# Side-chain swaps in a nanobody against a gamma-butyrobetaine hydroxylase-like domain

The starting design was a 112-residue nanobody (VHH) set against a gamma-butyrobetaine hydroxylase-like N-terminal domain-containing protein from Chloroflexota. All structures and binding outcomes here were computed from a model of the interface, and none was measured.

Target sequence: MMNMDRRSTQPPKPANITVDRNSGYLRITWLDGHVSDYSLQWVRSHCPCATCREERRVAALDTDPLRLHSGPPPSTQVAGAELVGNYALRLRWSDGHDSGIFSFEALRRSCPCAACNPDGPPPFLPDY

Starting nanobody: EVQLVESGGGLVQAGGSLRLSCVASGIIRVFIHMAWYRQPPGNERDWVATIFFDELNYADSVKGRFTVSRDNAKNTLYLQMNSLEPEDTATYYCWDKYLKIWGQGTLVTVSS

A model of the two together, with the target as the first chain:
Amino acid sequence: MMNMDRRSTQPPKPANITVDRNSGYLRITWLDGHVSDYSLQWVRSHCPCATCREERRVAALDTDPLRLHSGPPPSTQVAGAELVGNYALRLRWSDGHDSGIFSFEALRRSCPCAACNPDGPPPFLPDY
Amino acid sequence: EVQLVESGGGLVQAGGSLRLSCVASGIIRVFIHMAWYRQPPGNERDWVATIFFDELNYADSVKGRFTVSRDNAKNTLYLQMNSLEPEDTATYYCWDKYLKIWGQGTLVTVSS
């Protein structure tokens, strides 16, 4: 259960954040020089907002392939990105969804590279 | 490709004010570590101010007169310049510390 040093006096901070719509990646270069490349599809499908988490929880309980989804499918195109204080990133998707707050701590923990997460990245919120 | 474009320069009387803007184009980019520099005529570029997240630092010659701010949602960095002096005459550049790229510059002329 213990993922990181609880005595850390400095949360991870990015040096650079870019979104490349053509390649479909969010790239974060951290101050320590580590680079994390997140698929935008993965980021959207793991949005940590309450609505998206509830939709995933409900969908996991329902195996009916004929179930109709309410509304259009989520966009994986990013329309904007901004800092939330000095601790998080908010993404605005082209379909208007903007309620996901991605803390830098969660983004760093969920780096998809093999060194950080050899079995694949965890979702942004633990214990889900 | 990312380009930085400054605007807002012009001719102003001593004691006046100007606000410069720097915008990014191309890919979506969050401004994290940015700076303003200026190049007086015939001189080297001099550091003016730096912003890193919410940390602001200013050259002594501009402290109290210049203020940096940004709007990351619009990819815009601002330099508010008050109490301008003729010695502030320069081409002003924004600089992205990570990408190591400059904008094209905007000329500020302060007449006595």

Numbering is sequential along each chain and follows no antibody scheme. The nanobody's CDR1 ran along a target strand, with the backbones of I28 and V30 hydrogen-bonded to target V19 and I17. Beside them, I32 lay against target residues P14 to I17. In CDR2, F53 met target K13, P14, L83, N86 and F104, while Y98 of CDR3 reached target A15, N16 and T29.

Each mutant was compared with the template, the best design up to that point, beginning with this one. All swaps were in the nanobody.

## I27T/F53V/Y98Q

Predicted binding was far weaker with I27T/F53V/Y98Q, and the model could not place the mutant reliably. The swaps made the contact with target T18 polar and removed the rings facing target L83 and A15. Lost nonpolar surface was a plausible cause, though no single swap could be blamed.

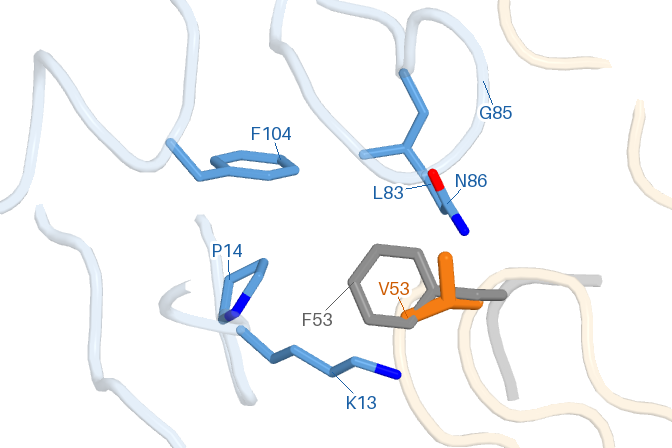
F53V near target K13, P14, L83, N86 and F104, with the old side chain gray, the new one orange and target residues blue. Only one of the repeated predictions is pictured each time, with dashes for its possible hydrogen bonds; the description keeps to bonds found in a majority of the models.

## F52E/L56I/Y98F

F52E/L56I/Y98F left predicted affinity about level, so the template stayed. F98 kept the tyrosine's contacts but lost its hydrogen bond to target T29, suggesting that the hydroxyl was dispensable. In CDR2, E52 gave up the contact with target L31, and position 56 stayed clear of the target.

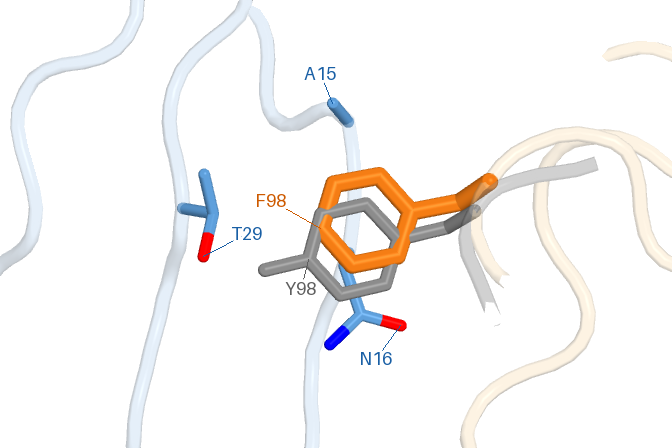
Y98F beside target A15, N16 and T29.

## I27F/F52Y

The modelled interaction hardly changed with I27F/F52Y, and neither swap was kept. F27 rested on target D20 in place of T18, while Y52 only grazed target K13 and L31. Both positions appeared to accept a change in shape.

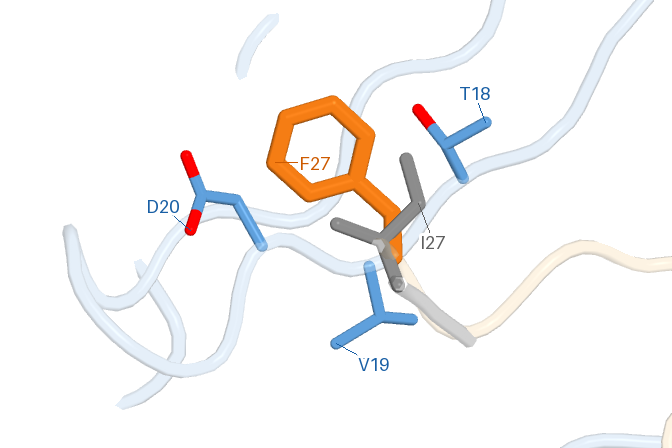
I27F beside target T18, V19 and D20.

## F52L/F53Y

Predicted affinity increased with F52L/F53Y, which became the template. L52 lost touch with target L31. Y53 stayed against target K13, L83 and N86, lost the contact with F104, and formed a hydrogen bond to the P14 backbone. A ring that also offers a hydroxyl may suit this partly polar patch, but the smaller residue at 52 could equally have helped.

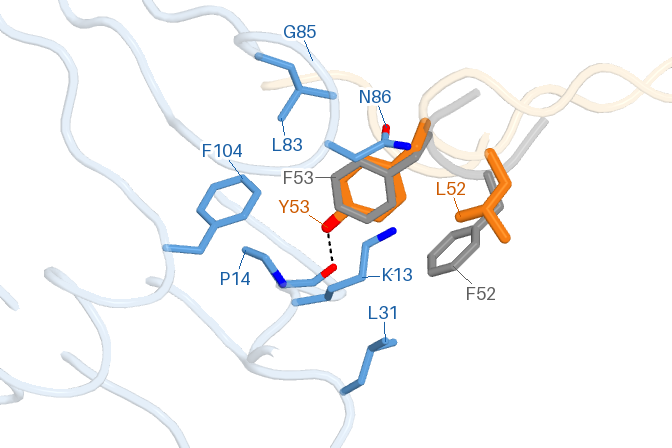
F53Y and F52L with target K13, P14, L31, L83, N86 and F104.

## I28T/Y53R/D54S

By the model, I28T/Y53R/D54S was much less likely to bind, and no dependable pose emerged. I28 had covered target V19, R21 and V78 to G80, a surface that smaller, polar threonine would probably fill poorly. Arginine at 53 may also have been repelled by target K13. D54 had only brushed target N86.

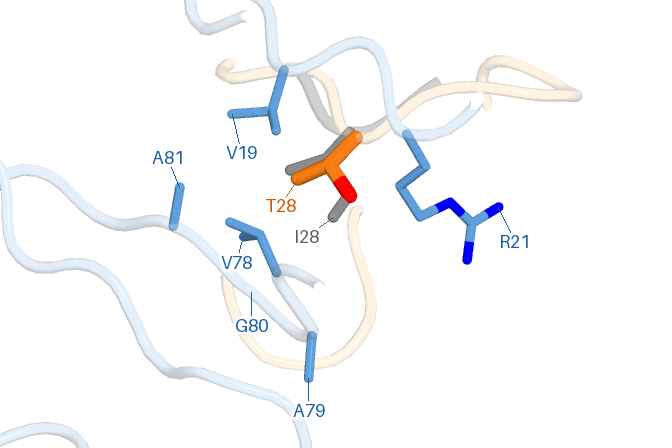
I28T among target V19, R21, V78, A79 and G80.

## I32L/Y98L

I32L/Y98L made the modelled interaction much weaker. L32 retained target P14, N16, I17 and L83 and added A15. L98 kept the tyrosine's neighbours without its hydrogen bond, and the nanobody's Y53 lost target L83. These modest shifts did not explain so large a drop.

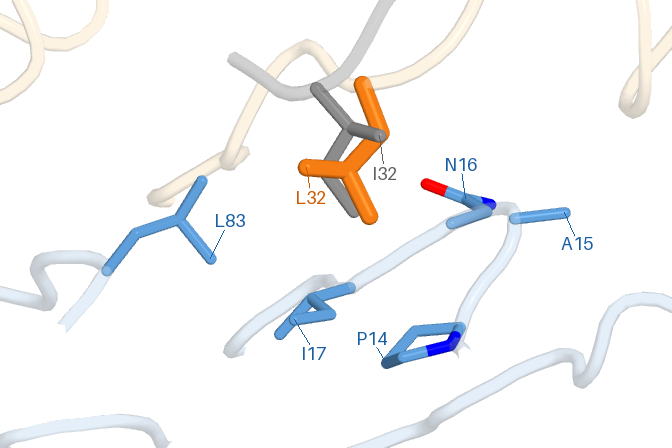
I32L against target P14, A15, N16, I17 and L83.

## I32L/D54G

With I32L/D54G, predicted affinity fell sharply. L32 made the same contacts as in the previous mutant, and G54, like the aspartate, just skimmed target N86. The shared swap cast suspicion on L32. Leucine branches farther from the backbone than isoleucine and may have fitted less well despite touching the same residues.

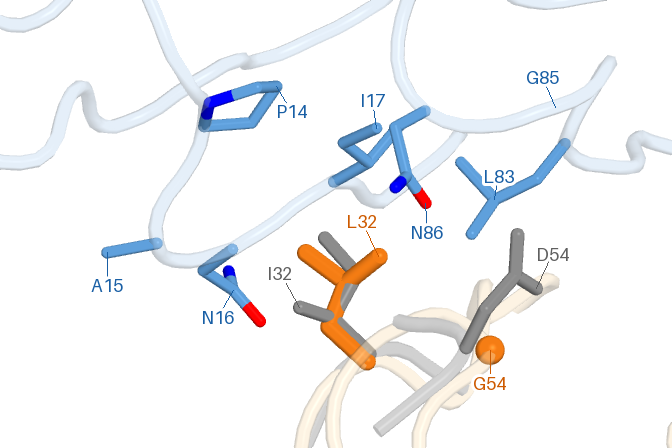
I32L and D54G with target P14 to I17, L83, G85 and N86.

## I32V/D54Y/Y98H

Predicted binding was weaker for I32V/D54Y/Y98H. V32 reached only target A15, giving up P14, N16, I17 and L83, so valine was probably too short. H98 lost target A15 and the hydrogen bond to T29, which may have added to the cost. Y54 picked up target G85.

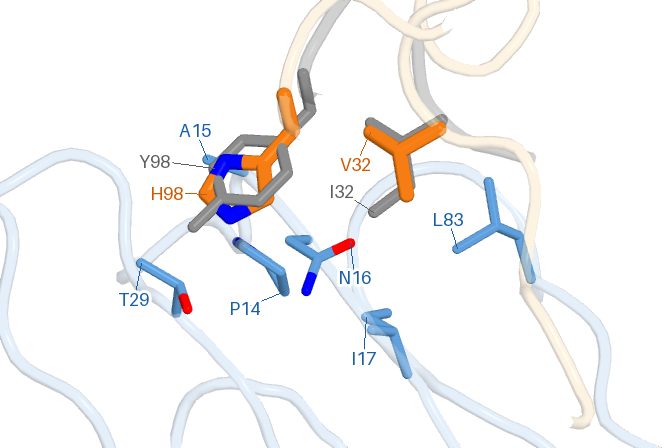
I32V and Y98H with target P14 to I17, T29 and L83.

## I27M/I28L/F31M

I27M/I28L/F31M was about as likely to bind as the template, by the model, and was not adopted. In CDR1, M27 still met target T18, and M31 remained at the fringe of target L83. L28 lost target V78 and A79 but preserved the backbone bond to V19, which may explain why this hydrophobic exchange was tolerated.

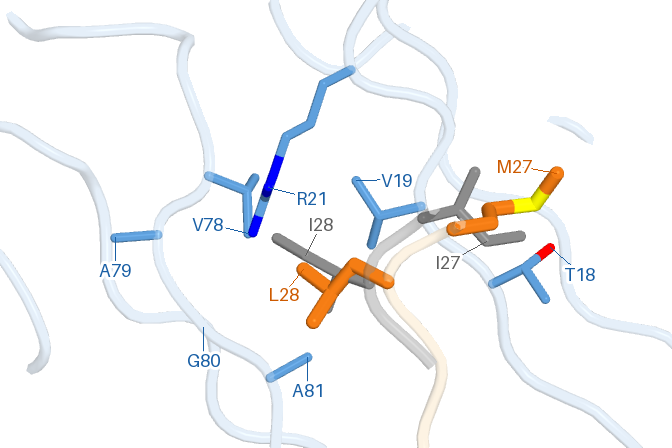
I28L and I27M with target T18, V19, R21 and V78 to A81.

## R29H

The modelled interaction got stronger with R29H, and this mutant became the template. Arginine had hydrogen-bonded to target N16, whereas histidine made only glancing contact with N16, I17 and T18. The nanobody's I27 gained target D20, and its I28 lost A79. The gain belonged to this one swap, but the contacts gave no clear reason for it.

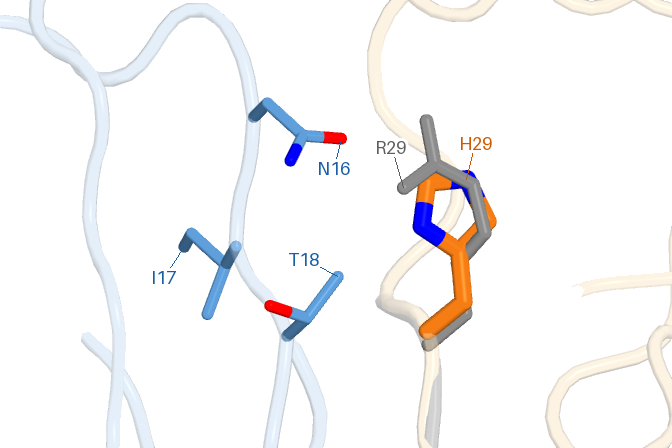
R29H beside target N16, I17 and T18.

## Y98G

Y98G decreased predicted affinity. Without a side chain, position 98 lost target T29 and scarcely reached A15 and N16. New contacts elsewhere, including the nanobody's L99 with target N16, did not compensate. Given the earlier tolerance of phenylalanine, the ring's bulk probably mattered more than its hydroxyl.

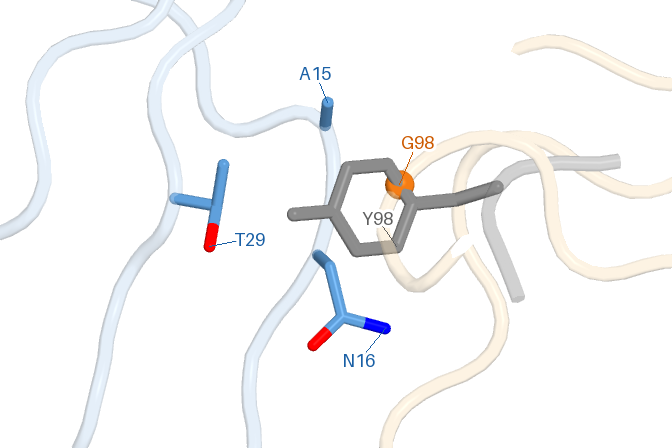
Y98G beside target A15, N16 and T29.

## I32P/Y53G/L99V

Predicted binding was far weaker with I32P/Y53G/L99V, and the nanobody shifted on the target. None of the new residues held a stable contact. I32 and Y53 had both rested on target P14 and L83, while L99 had been marginal. Removing both side chains probably unseated the loops, and proline may also have distorted the CDR1 backbone.

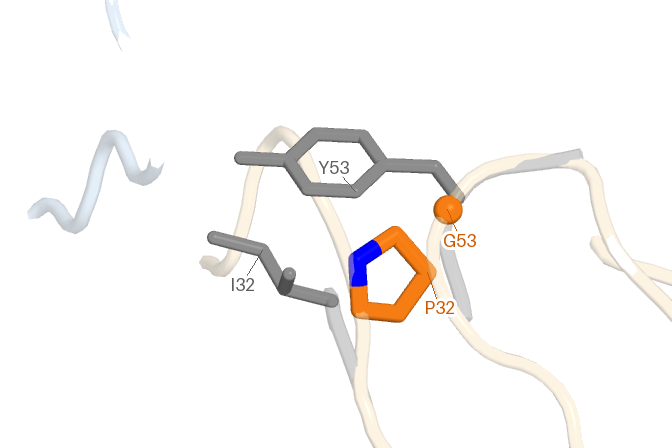
Y53G and I32P, with the old nanobody laid onto the new pose and no target residues drawn.

## H29K/L52A/Y53F

Predicted affinity rose with H29K/L52A/Y53F, and all three swaps entered the template. K29 restored the hydrogen bond to target N16 and lay along T18, while A52 remained off the target. F53 held target P14, L83, N86 and F104 but lost K13 and the hydrogen bond to the P14 backbone.

The nanobody's H33 now bonded to that backbone and touched target A15, and its Y98 withdrew from target N16 and T29. This rearrangement may have seated CDR1 better, although the swaps were not tested separately.

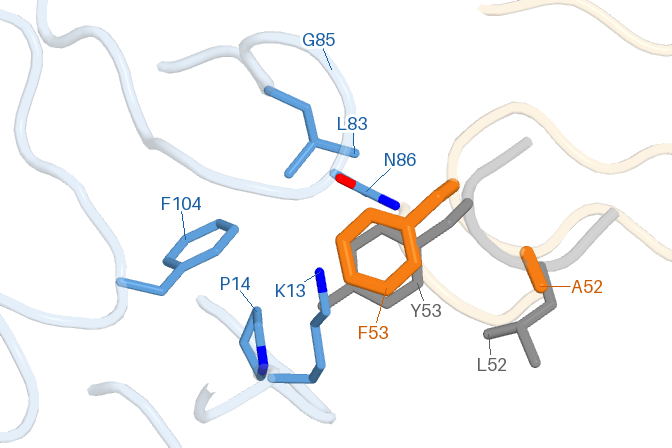
Y53F and L52A with target K13, P14, L83, N86 and F104.

## D54G/L99I

D54G/L99I had little effect on predicted binding, and the template was retained. G54 lost a faint contact with target G85, and I99 met target N16 as leucine had. The tolerance of D54G, albeit on a different template, further implicated L32 in the earlier I32L/D54G result.

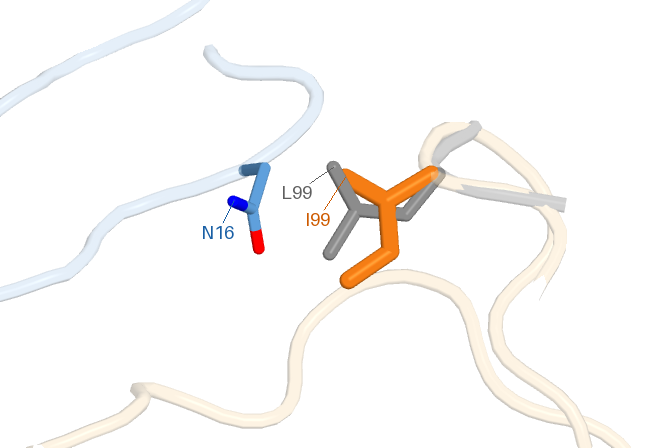
L99I beside target N16.

## F31L/F53K

The modelled interaction weakened with F31L/F53K. L31 in the nanobody stayed peripheral, but K53 lost target P14, L83 and F104, keeping only N86, and brought its positive charge close to target K13. The nanobody's H33 also lost its hydrogen bond. Repulsion and lost hydrophobic contact at 53 were the likelier causes.

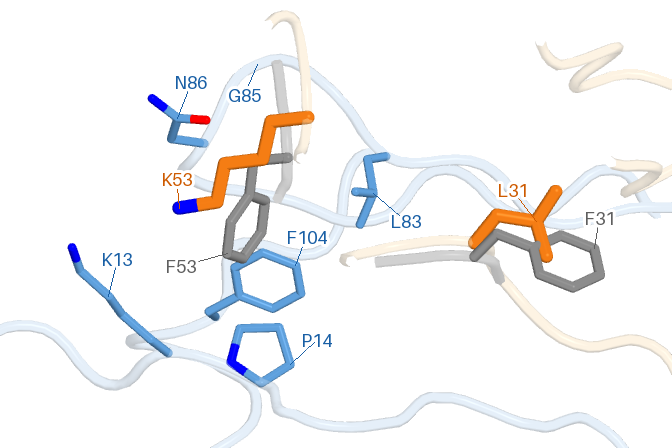
F53K and F31L with target K13, P14, L83, N86 and F104.

## I32Y/H33L

I32Y/H33L was far less likely to bind, by the model, which found no reliable arrangement for the pair. Tyrosine may have been too large for the space I32 filled between target P14, I17 and L83. Leucine at 33 could not supply histidine's hydrogen bond to the P14 backbone.

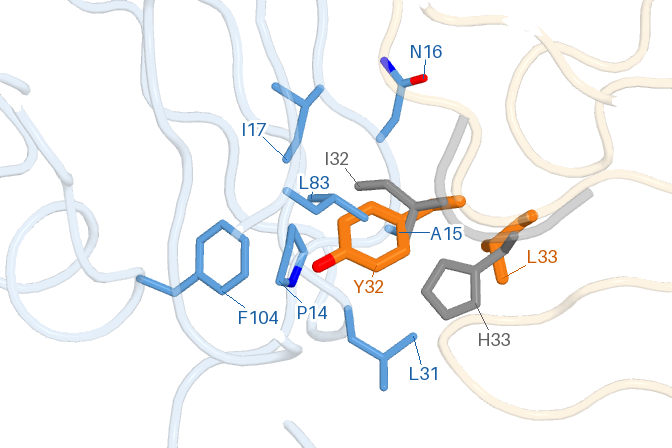
I32Y and H33L with target P14 to I17, L31, L83 and F104.

## The final design and what the target favored

The best design was the H29K/L52A/Y53F mutant. It differed from the start only by R29K/F52A, yet its predicted binding was far stronger, and its interface was modelled with confidence.

Final nanobody: EVQLVESGGGLVQAGGSLRLSCVASGIIKVFIHMAWYRQPPGNERDWVATIAFDELNYADSVKGRFTVSRDNAKNTLYLQMNSLEPEDTATYYCWDKYLKIWGQGTLVTVSS

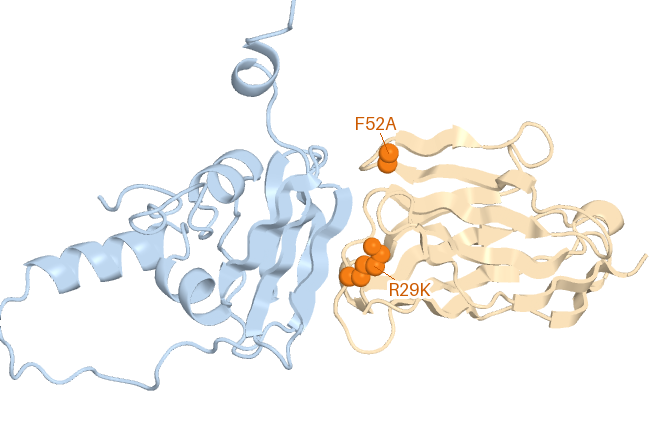
The whole final complex, with the target pale blue, the nanobody pale orange and the side chains that differ from the start as orange spheres.

The predictions favored a CDR1 paired with the target strand, with hydrophobic residues at 28 and 30 making backbone bonds to target V19 and I17. They favored isoleucine at 32 and phenylalanine or tyrosine at 53, together covering the target's P14, I17, L83 and F104 patch, with a ring retained at 98 near target A15.

At nanobody position 29, histidine or lysine was preferred to arginine. Position 52 needed no target contact, and 27, 31, 54 and 99 accepted some variation. Supporting hydrogen bonds ran from the nanobody's H33 to target P14 and from framework N72 and N75 to target E82 and A81.

The predictions argued against removing the side chain at 98 and, on evidence from combined swaps, against replacing I32, shrinking position 53 or giving it a positive charge near target K13.